Mutating an antibody Fv against a Streptomyces DNA-binding protein

The starting design was an antibody Fv that sat against a mostly helical surface of a DNA-binding protein from Streptomyces. Every structure here was computed, and every effect on binding was judged from a predicted interface rather than measured.

Target sequence: MASQHLRPGHLTAEQTRQVLGITAGALRQLVYRGQLTRSGGTERHPCYAVADVTALVFKRRERKVA

Starting design: VH: QITLKESGPTLVKPTQTLTLTCTFSGFSLSTGGIAVSWIRQPPGKALEWLASIWSRDVKFYNPSLKSRLTVTKDTSKNQVVLTMTNMDPVDTATYYCARLDNLILDYWGQGTLVTVSS VL: DIQMTQSPSSLSTSVGDRVTITCRASQDIGRLLAWYQQKPGKAPKLLIYDASRLQSGVASRFSGSGSGTDFTFTISSLQPEDVATYFCQQLLGLEGTFGQGTKLEIK

Predicted structure:
């Protein structure tokens, strides 16, 4: 994984995929549909806010349990 | 049945390196959204998160301890290893490993007390 | 860095009483909070996640509520087996800070 300059409370795309348990394609779809928004980084090395990723994790867990 | 168990020395001397192994069953670290975390608890004090390791070798460390911590895994053996350098009496604690499933610590090992003393 | 403050630090009450424990976060964490029970000499056990969701296998007398910075954990009718220390944990930061704990005893 390429080295990135991380801000506190932000995740790289790879970290985000691992936390959500999804593929790169699935992450791109979430971003395309506006369900997750880039919070920083660059186009080639995007970052996502930890708060947004964790909220999405729990939203997805809710659907599985329901 | 999901289980985790910590193993390693119960007594270390100041400045030594602690190595603890978490052996788990009933799940795999090859699954996305699953991690193993290390947490410690000094006697009578609050829990303190140390590190986590995820399926594609993504790792997170407590920033205040990052220079002293290394976490590794052997997925084929269902093991995670924590290494903590330069141990000090203040590091005396019960050390737990636990499964992190969708950011929730849902299954914990029994813990192992590590005493740091001359 | 997110700090979690629990109150009270200890509580002694009678079987059958309603128990209320609070947790305050130093910043808005939405609903990203878990509650754990730890009996003496044992590992913590998850009771509640996402502020109010009961973990599978946990008795219905346990409940949680709140959002933002103020959260409440309740035992509707205290049982003898509920003697334990209770912790909250914020889930916003992945590394998750824990509250200092509330020790619950029976008179």
């Amino acid at each position: 994984m390429a080295s990135q300059h991380l801000r506190p409370g932000h995740l790289t795309a790879e970290q985000t995929r691992q936390v959500l348990g999804i593929t790169a394609g699935a992450l791109r779809q979430l971003v395309y549909r506006g369900q997750l928004t880039r919070s920083g980084g660059t186009e080639r090395h995007p970052c996502y806010a930890v708060a947004d990723v964790t909220a999405l994790v729990f939203k997805r867990r809710e659907r599985k349990v329901a | 049945q999901i289980t985790l168990k910590e193993s390693g020395p119960t007594l270390v001397k100041p400045t030594q390196t602690l190595t603890l192994t978490c052996t788990f069953s009933g799940f795999s670290l090859s699954t996305g959204g699953i991690a193993v975390s290390w947490i410690r608890q000094p006697p009578g004090k609050a829990l303190e998160w140390l590190a986590s390791i995820w399926s594609r070798d993504v790792k997170f460390y407590n920033p205040s301890l990052k220079s002293r911590l290394t976490v590794t895994k052997d997925t084929s053996k269902n093991q995670v290893v924590l290494t903590m350098t330069n141990m000090d009496p203040v590091d005396t604690a019960t050390y737990y490993c636990a499964r992190l499933d969708n950011l929730i610590l849902d299954y914990w090992g029994q813990g192992t007390l590590v005493t740091v003393s001359s | 860095d997110i700090q979690m403050t629990q109150s009270p630090s200890s509580l002694s009450t009678s079987v059958g009483d309603r128990v209320t424990i609070t947790c305050r976060a130093s910043q808005d964490i939405g609903r990203l909070l878990a509650w754990y029970q730890q009996k003496p000499g044992k590992a913590p056990k998850l009771l509640i996640y996402d502020a109010s969701r009961l973990q599978s296998g946990v008795a219905s007398r346990f409940s949680g509520s709140g959002s933002g910075t103020d959260f409440t954990f309740t035992i509707s009718s205290l049982q003898p087996e509920d003697v334990a220390t209770y912790f909250c944990q914020q889930l916003l930061g992945l590394e998750g800070t824990f509250g200092q704990g509330t020790k619950l005893e029976i008179k």

Numbering runs sequentially along each chain, without an antibody scheme. In CDR-H2, heavy-chain W54, R56, V58 and F60 covered target L11, E14, Q15, Q18 and V19. In CDR-H3, heavy-chain L103 reached from target V19 across to T54 and V57, while heavy-chain I104 lay against target F58 and R61. The light chain gathered mainly around target F58.

The first candidate, heavy-chain I104R, was predicted to bind less avidly than the starting design. The isoleucine had rested against target F58 and R61, and the variant could not be placed reliably. Putting a positive charge beside a target arginine was a plausible cause, though there were no new contacts to check.

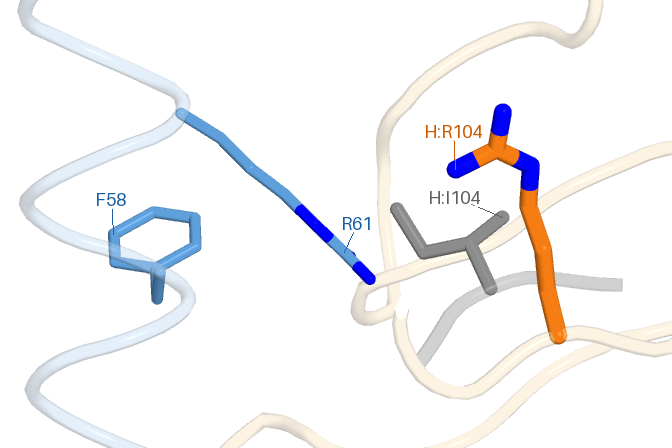
Heavy-chain I104R with target F58 and R61, showing the old side chain in gray, the new one in orange and target residues in blue. These views use one predicted model apiece and draw its polar contacts as dashes; the text follows the consensus of the predictions, so the two can differ.

Next came heavy-chain V58R, whose modelled binding was weaker than that of the running best, still the starting design. Valine had nestled against target E14, Q15 and Q18. No dependable pose emerged with arginine, which may have been too long for the site despite the nearby glutamate.

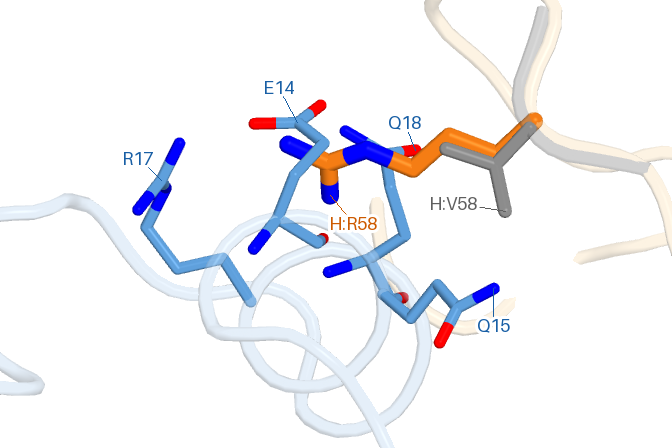
Heavy-chain V58R laid onto the earlier design's pose, with target E14, Q15, R17 and Q18.

Heavy-chain L103H seemed to hurt predicted binding. Leucine had joined target V19, T54 and V57 in a largely nonpolar cluster. The variant's position was uncertain, but a flat, polar histidine would presumably suit those methyl groups poorly.

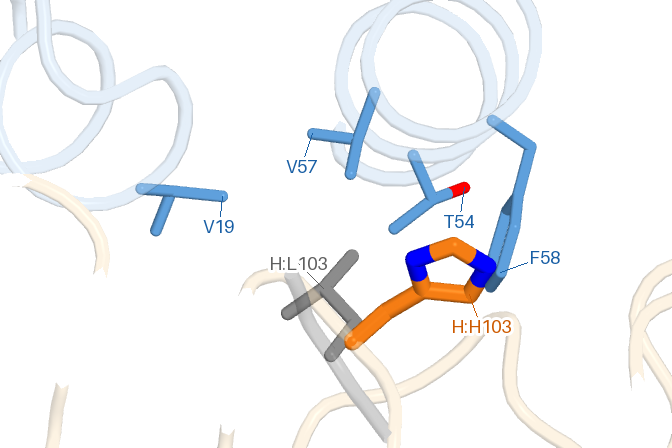
Heavy-chain L103H with target V19, T54, V57 and F58.

Computed affinity following heavy-chain R56K turned out higher. Arginine had touched target Q18 and made a backbone hydrogen bond with it, but also sat near the like charge of target R17. Lysine kept only the packing against Q18, so repulsion may have eased even though it is also positive. The pose shifted too: light-chain R31 gained a salt bridge to target E62, and heavy-chain N102 traded contact with target V57 for a backbone hydrogen bond with R61. This became the running best.

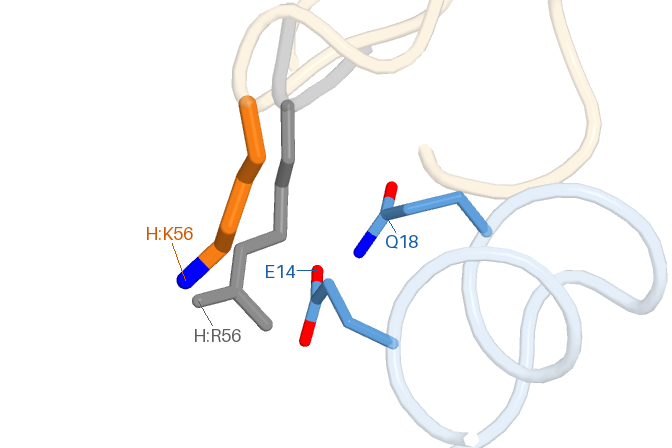
Heavy-chain R56K with target E14 and Q18.

The candidate combining heavy-chain K56E and I104A was expected to bind far less avidly than the running best. Lysine had contacted target Q18 and isoleucine target R61, and the double mutant gave no trustworthy pose. Either the charge reversal or the loss of hydrophobic bulk could have been responsible.

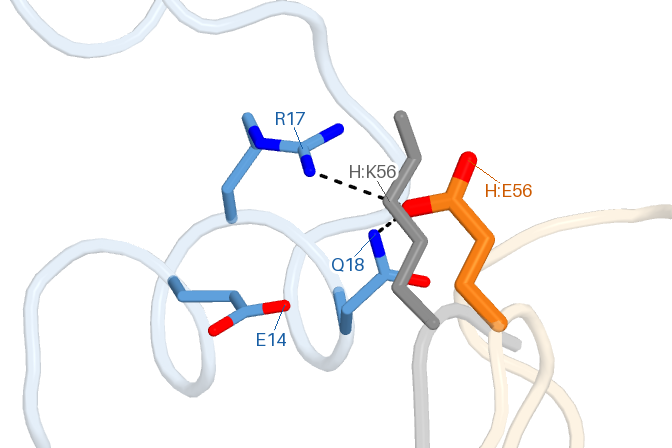
Heavy-chain K56E with target E14, R17 and Q18.

For heavy-chain F60Y with N102L, predicted binding was weaker than that of the running best. Phenylalanine had covered target L11 and Q15, whereas tyrosine met target Q4 in a shifted pose. Leucine lay against target V57 and R61 but lacked the asparagine's backbone hydrogen bond with R61. Salt bridges also rearranged elsewhere, so no single change could take the blame.

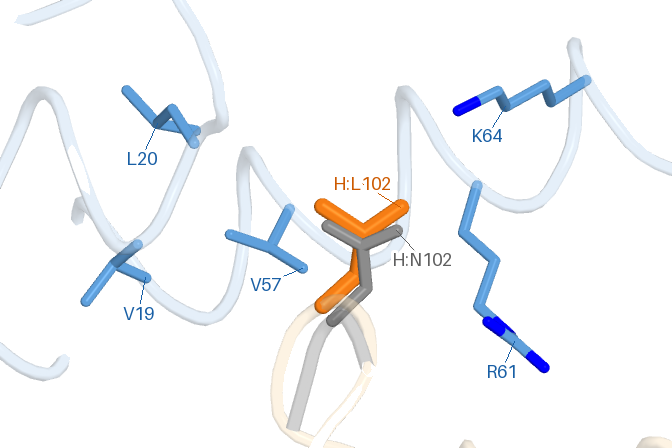
Heavy-chain N102L with target V19, L20, V57, R61 and K64.

Light-chain R31K together with G93T appeared to help modelled binding. Lysine stayed against target F58 but gave up the arginine's salt bridge to target E62. Threonine just grazed target V50, where glycine had made no lasting contact. These contacts did not readily explain the gain, and both mutations were carried into the new running best.

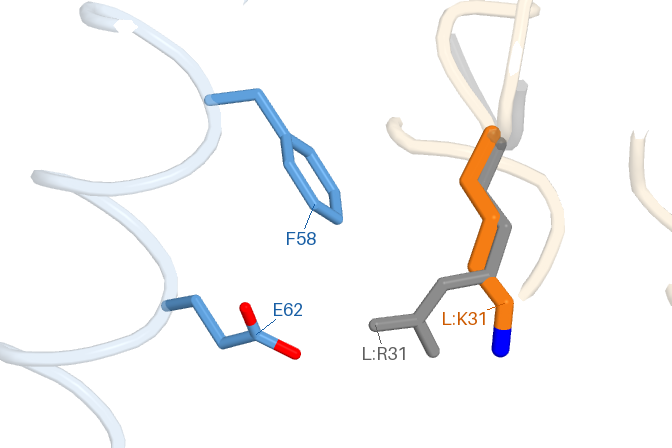
Light-chain R31K with target F58 and E62.

Predicted affinity after light-chain D50M came out higher. Aspartate had touched target F58 and formed a salt bridge with R61, while methionine lay along target F58 and E62. CDR-H3 also gained contacts, with heavy-chain D101 and N102 engaging target R61 and heavy-chain L103 reaching target F58. A flexible nonpolar side chain probably suited the aromatic ring better than a carboxylate, which is costly to strip of water. The mutation joined the running best.

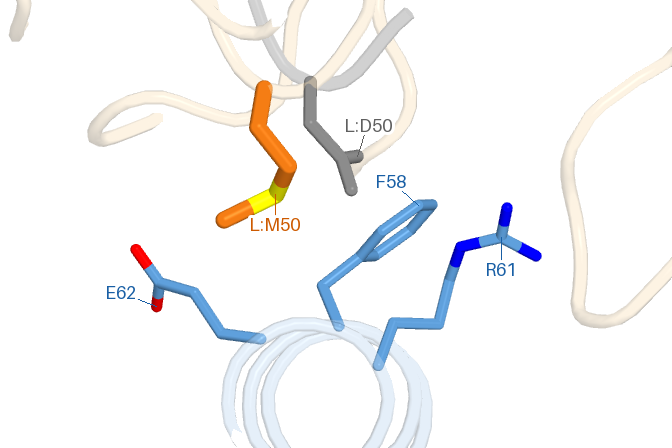
Light-chain D50M with target F58, R61 and E62.

Heavy-chain W54L paired with light-chain L91W was predicted to bind far less avidly. The new leucine still touched target Q18 and V19 but could not hydrogen-bond to the Q18 backbone as tryptophan had. Light-chain W91 kept contact with target F58 and added a backbone hydrogen bond with T54, while heavy-chain L103 lost target V19. Removing a ring on one side and adding bulk on the other may each have disturbed the fit.

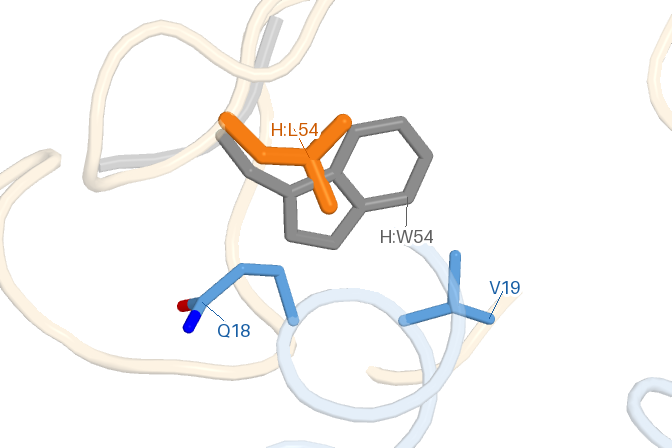
Heavy-chain W54L with target Q18 and V19.

With heavy-chain D101Y and light-chain M50H, computed binding was much weaker than that of the running best. Tyrosine only brushed target R61, losing the aspartate's backbone hydrogen bond. Histidine kept the methionine's contacts with target F58 and E62 and added a hydrogen bond to E62. Losing a negative charge near R61 or adding polarity beside F58 could have outweighed that bond.

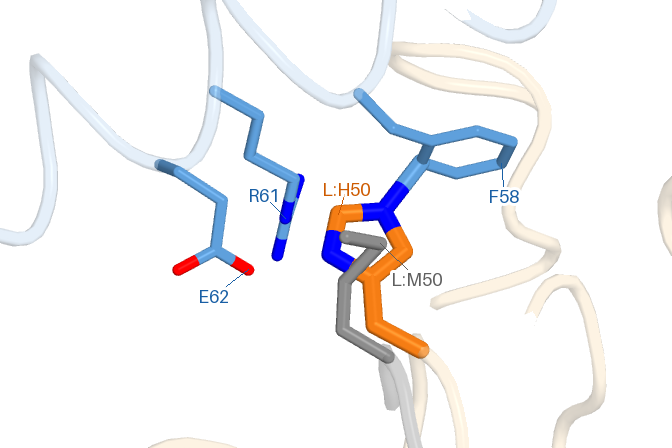
Light-chain M50H with target F58, R61 and E62.

Heavy-chain N102G plus I104N seemed to hurt predicted binding badly. The original pair had pressed against target R61, with the isoleucine also covering target F58. Glycine now merely skimmed target V57 and F58, and the new asparagine scarcely reached F58. Heavy-chain L103, between them, lost target V19, suggesting that the loop as a whole had loosened.

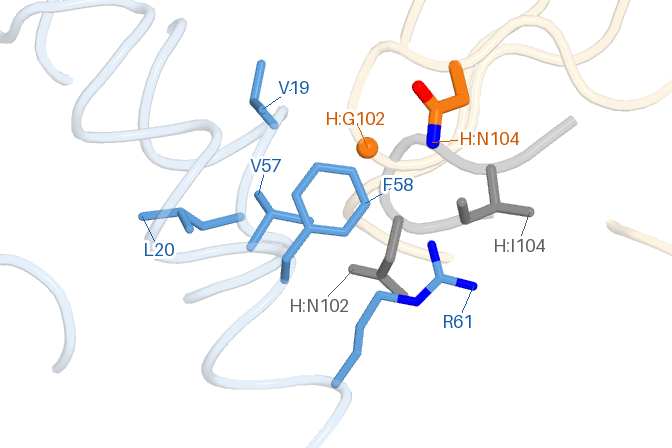
Heavy-chain N102G and I104N with target V19, L20, V57, F58 and R61.

Modelled affinity following heavy-chain W54M alone was lower. Methionine retained contact with target Q18 and V19, without the hydrogen bond to the Q18 backbone. A flexible chain may have been a poor substitute for a broad, rigid ring on this surface.

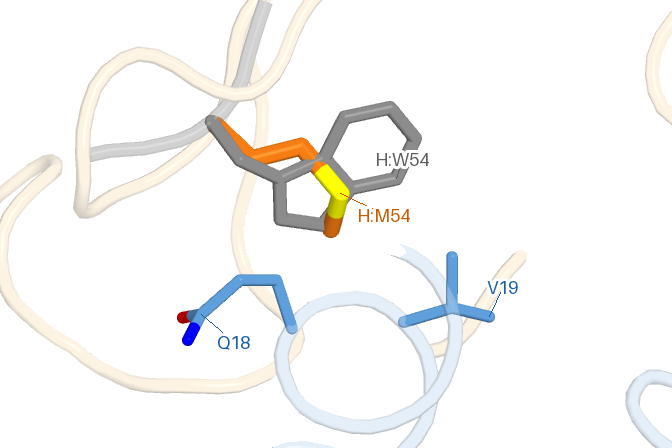
Heavy-chain W54M with target Q18 and V19.

The light-chain L92Y and T93V candidate was expected to bind less avidly than the running best. Tyrosine preserved the leucine's contact with target A51 and its backbone hydrogen bond with T54, and valine met target V50 more fully than threonine had. The cost may have arisen elsewhere, since heavy-chain W54 lost its hydrogen bond to target Q18, and heavy-chain D101 and N102 lost interactions with target R61.

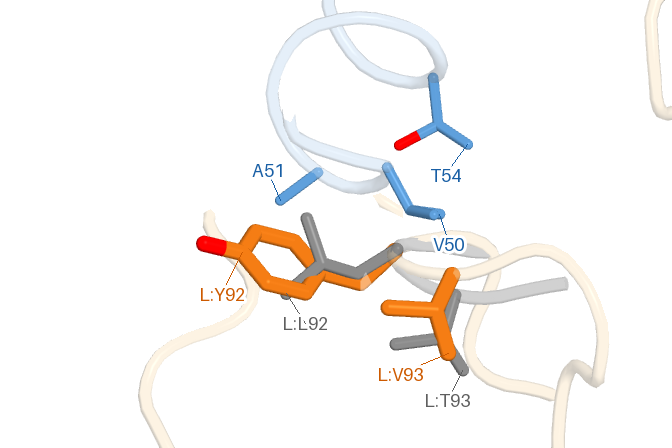
Light-chain L92Y and T93V with target V50, A51 and T54.

For heavy-chain V58N, predicted binding was far weaker. Asparagine kept target Q15 and Q18 but lost the valine's contact with E14, and heavy-chain N102 no longer leaned on target R61. New backbone hydrogen bonds between heavy-chain S55 and K56 and target Q18 did not compensate. Valine probably fitted against the carbon portions of these polar target residues, a reminder that polar surroundings need not call for a polar partner.

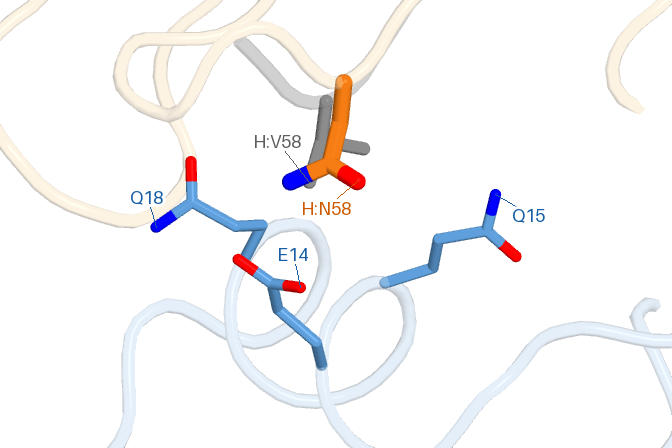
Heavy-chain V58N with target E14, Q15 and Q18.

Light-chain Y49D, a framework mutation, appeared to hurt computed binding. Tyrosine had only glanced against target R61, and aspartate formed a salt bridge with it. However, light-chain R53 now sat close to that same target arginine, so repulsion may have offset the new attraction.

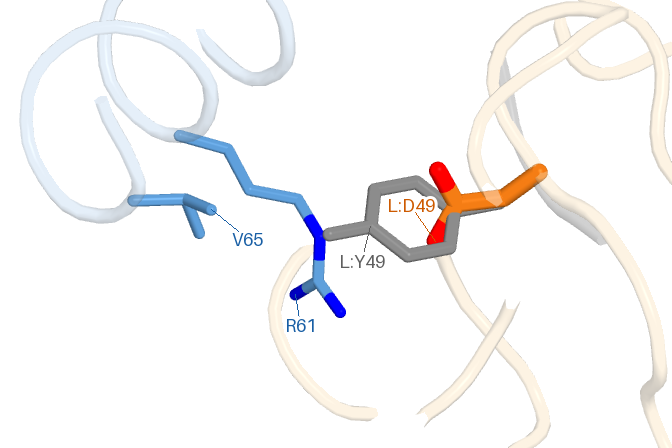
Light-chain Y49D with target R61 and V65.

Predicted affinity after heavy-chain F60W turned out much lower. Phenylalanine had rested on target L11 and Q15, whereas tryptophan found no consistent contact. Heavy-chain W54 also lost its hydrogen bond to target Q18, and heavy-chain N102 its packing with target R61. The larger ring probably could not occupy the same spot.

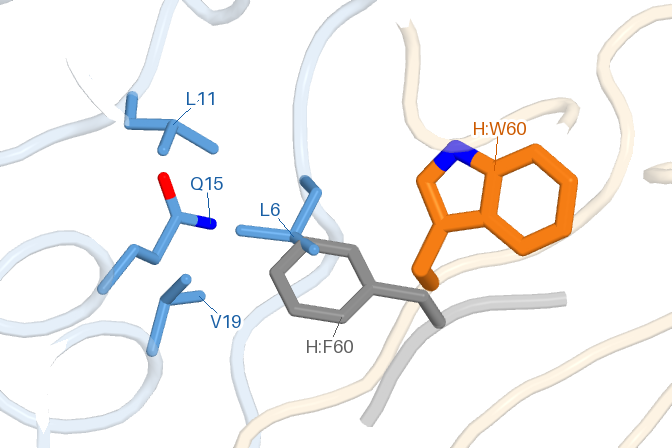
Heavy-chain F60W with target L6, L11, Q15 and V19.

Heavy-chain W54Y with light-chain L91T was predicted to bind more avidly, and became the running best. Tyrosine covered target Q18 and V19 without the tryptophan's hydrogen bond, and threonine kept the leucine's contact with target F58. Heavy-chain D101 gained a salt bridge to target R61, while heavy-chain S55 lost a hydrogen bond to target Q18. Neither mutation could be credited alone, but comparison with leucine and methionine suggested that a ring at heavy-chain position 54 mattered more than its hydrogen bond.

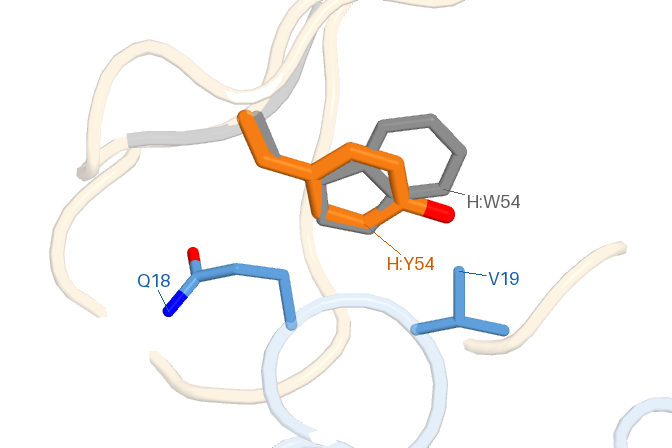
Heavy-chain W54Y with target Q18 and V19.

When heavy-chain V58F was combined with light-chain T91G, modelled binding was far weaker than that of the running best. Unlike valine, phenylalanine reached target L11 and V19, keeping Q15 but leaving E14 and Q18. It seemingly displaced heavy-chain F60, which lost target L11, Q15 and V19. Glycine made only faint contact with target T54 and F58, so losing the threonine's packing may also have contributed.

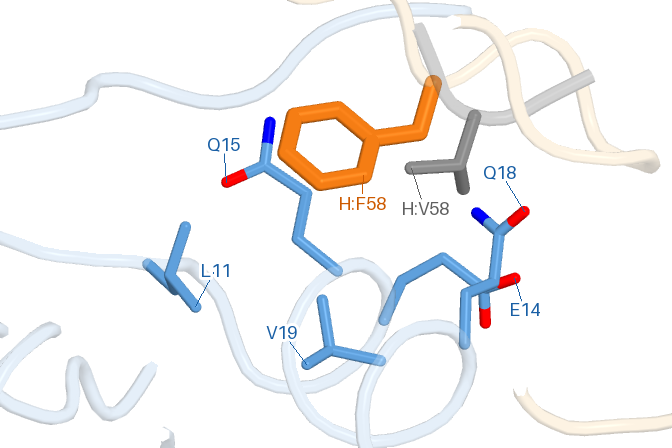
Heavy-chain V58F with target L11, E14, Q15, Q18 and V19.

The best design overall carried heavy-chain W54Y and R56K with light-chain R31K, D50M, L91T and G93T. Its predicted binding ranked far above that of the starting design, and its interface was modelled with confidence.

Final design: VH: QITLKESGPTLVKPTQTLTLTCTFSGFSLSTGGIAVSWIRQPPGKALEWLASIYSKDVKFYNPSLKSRLTVTKDTSKNQVVLTMTNMDPVDTATYYCARLDNLILDYWGQGTLVTVSS VL: DIQMTQSPSSLSTSVGDRVTITCRASQDIGKLLAWYQQKPGKAPKLLIYMASRLQSGVASRFSGSGSGTDFTFTISSLQPEDVATYFCQQTLTLEGTFGQGTKLEIK

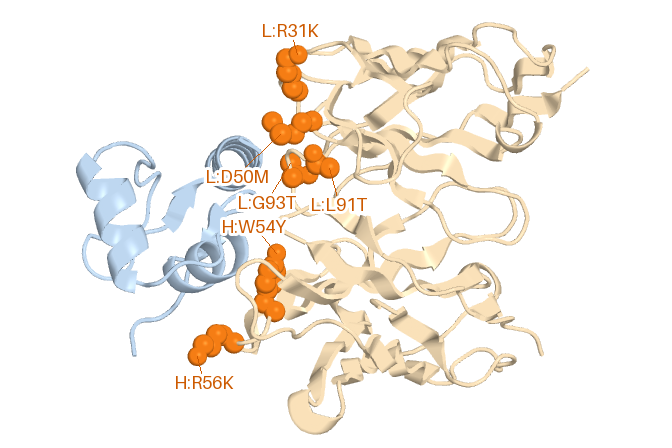
The whole final complex, with the target in pale blue, the binder in pale orange and side chains that differ from the start as orange spheres.

Against the target stretch from L11 to V19, the predictions favored closely matched shapes on the heavy chain: an aromatic ring at 54, lysine over arginine at 56, a compact valine at 58 and phenylalanine at 60. Around target T54, V57, F58 and R61, they favored hydrophobic heavy-chain L103 and I104, with heavy-chain D101 and N102 holding the target arginine. Light-chain L32, M50 and T91 completed the cover over target F58, with methionine preferred to aspartate at 50, and light-chain R53 paired with target E62.

The predictions argued against polar or charged replacements at heavy-chain 58, 103 and 104, extra bulk at heavy-chain 58 and 60, and positive charges crowding target R17 or R61. A new hydrogen bond or salt bridge was no guarantee of better predicted binding, and the favored designs kept their packing on both target patches at once.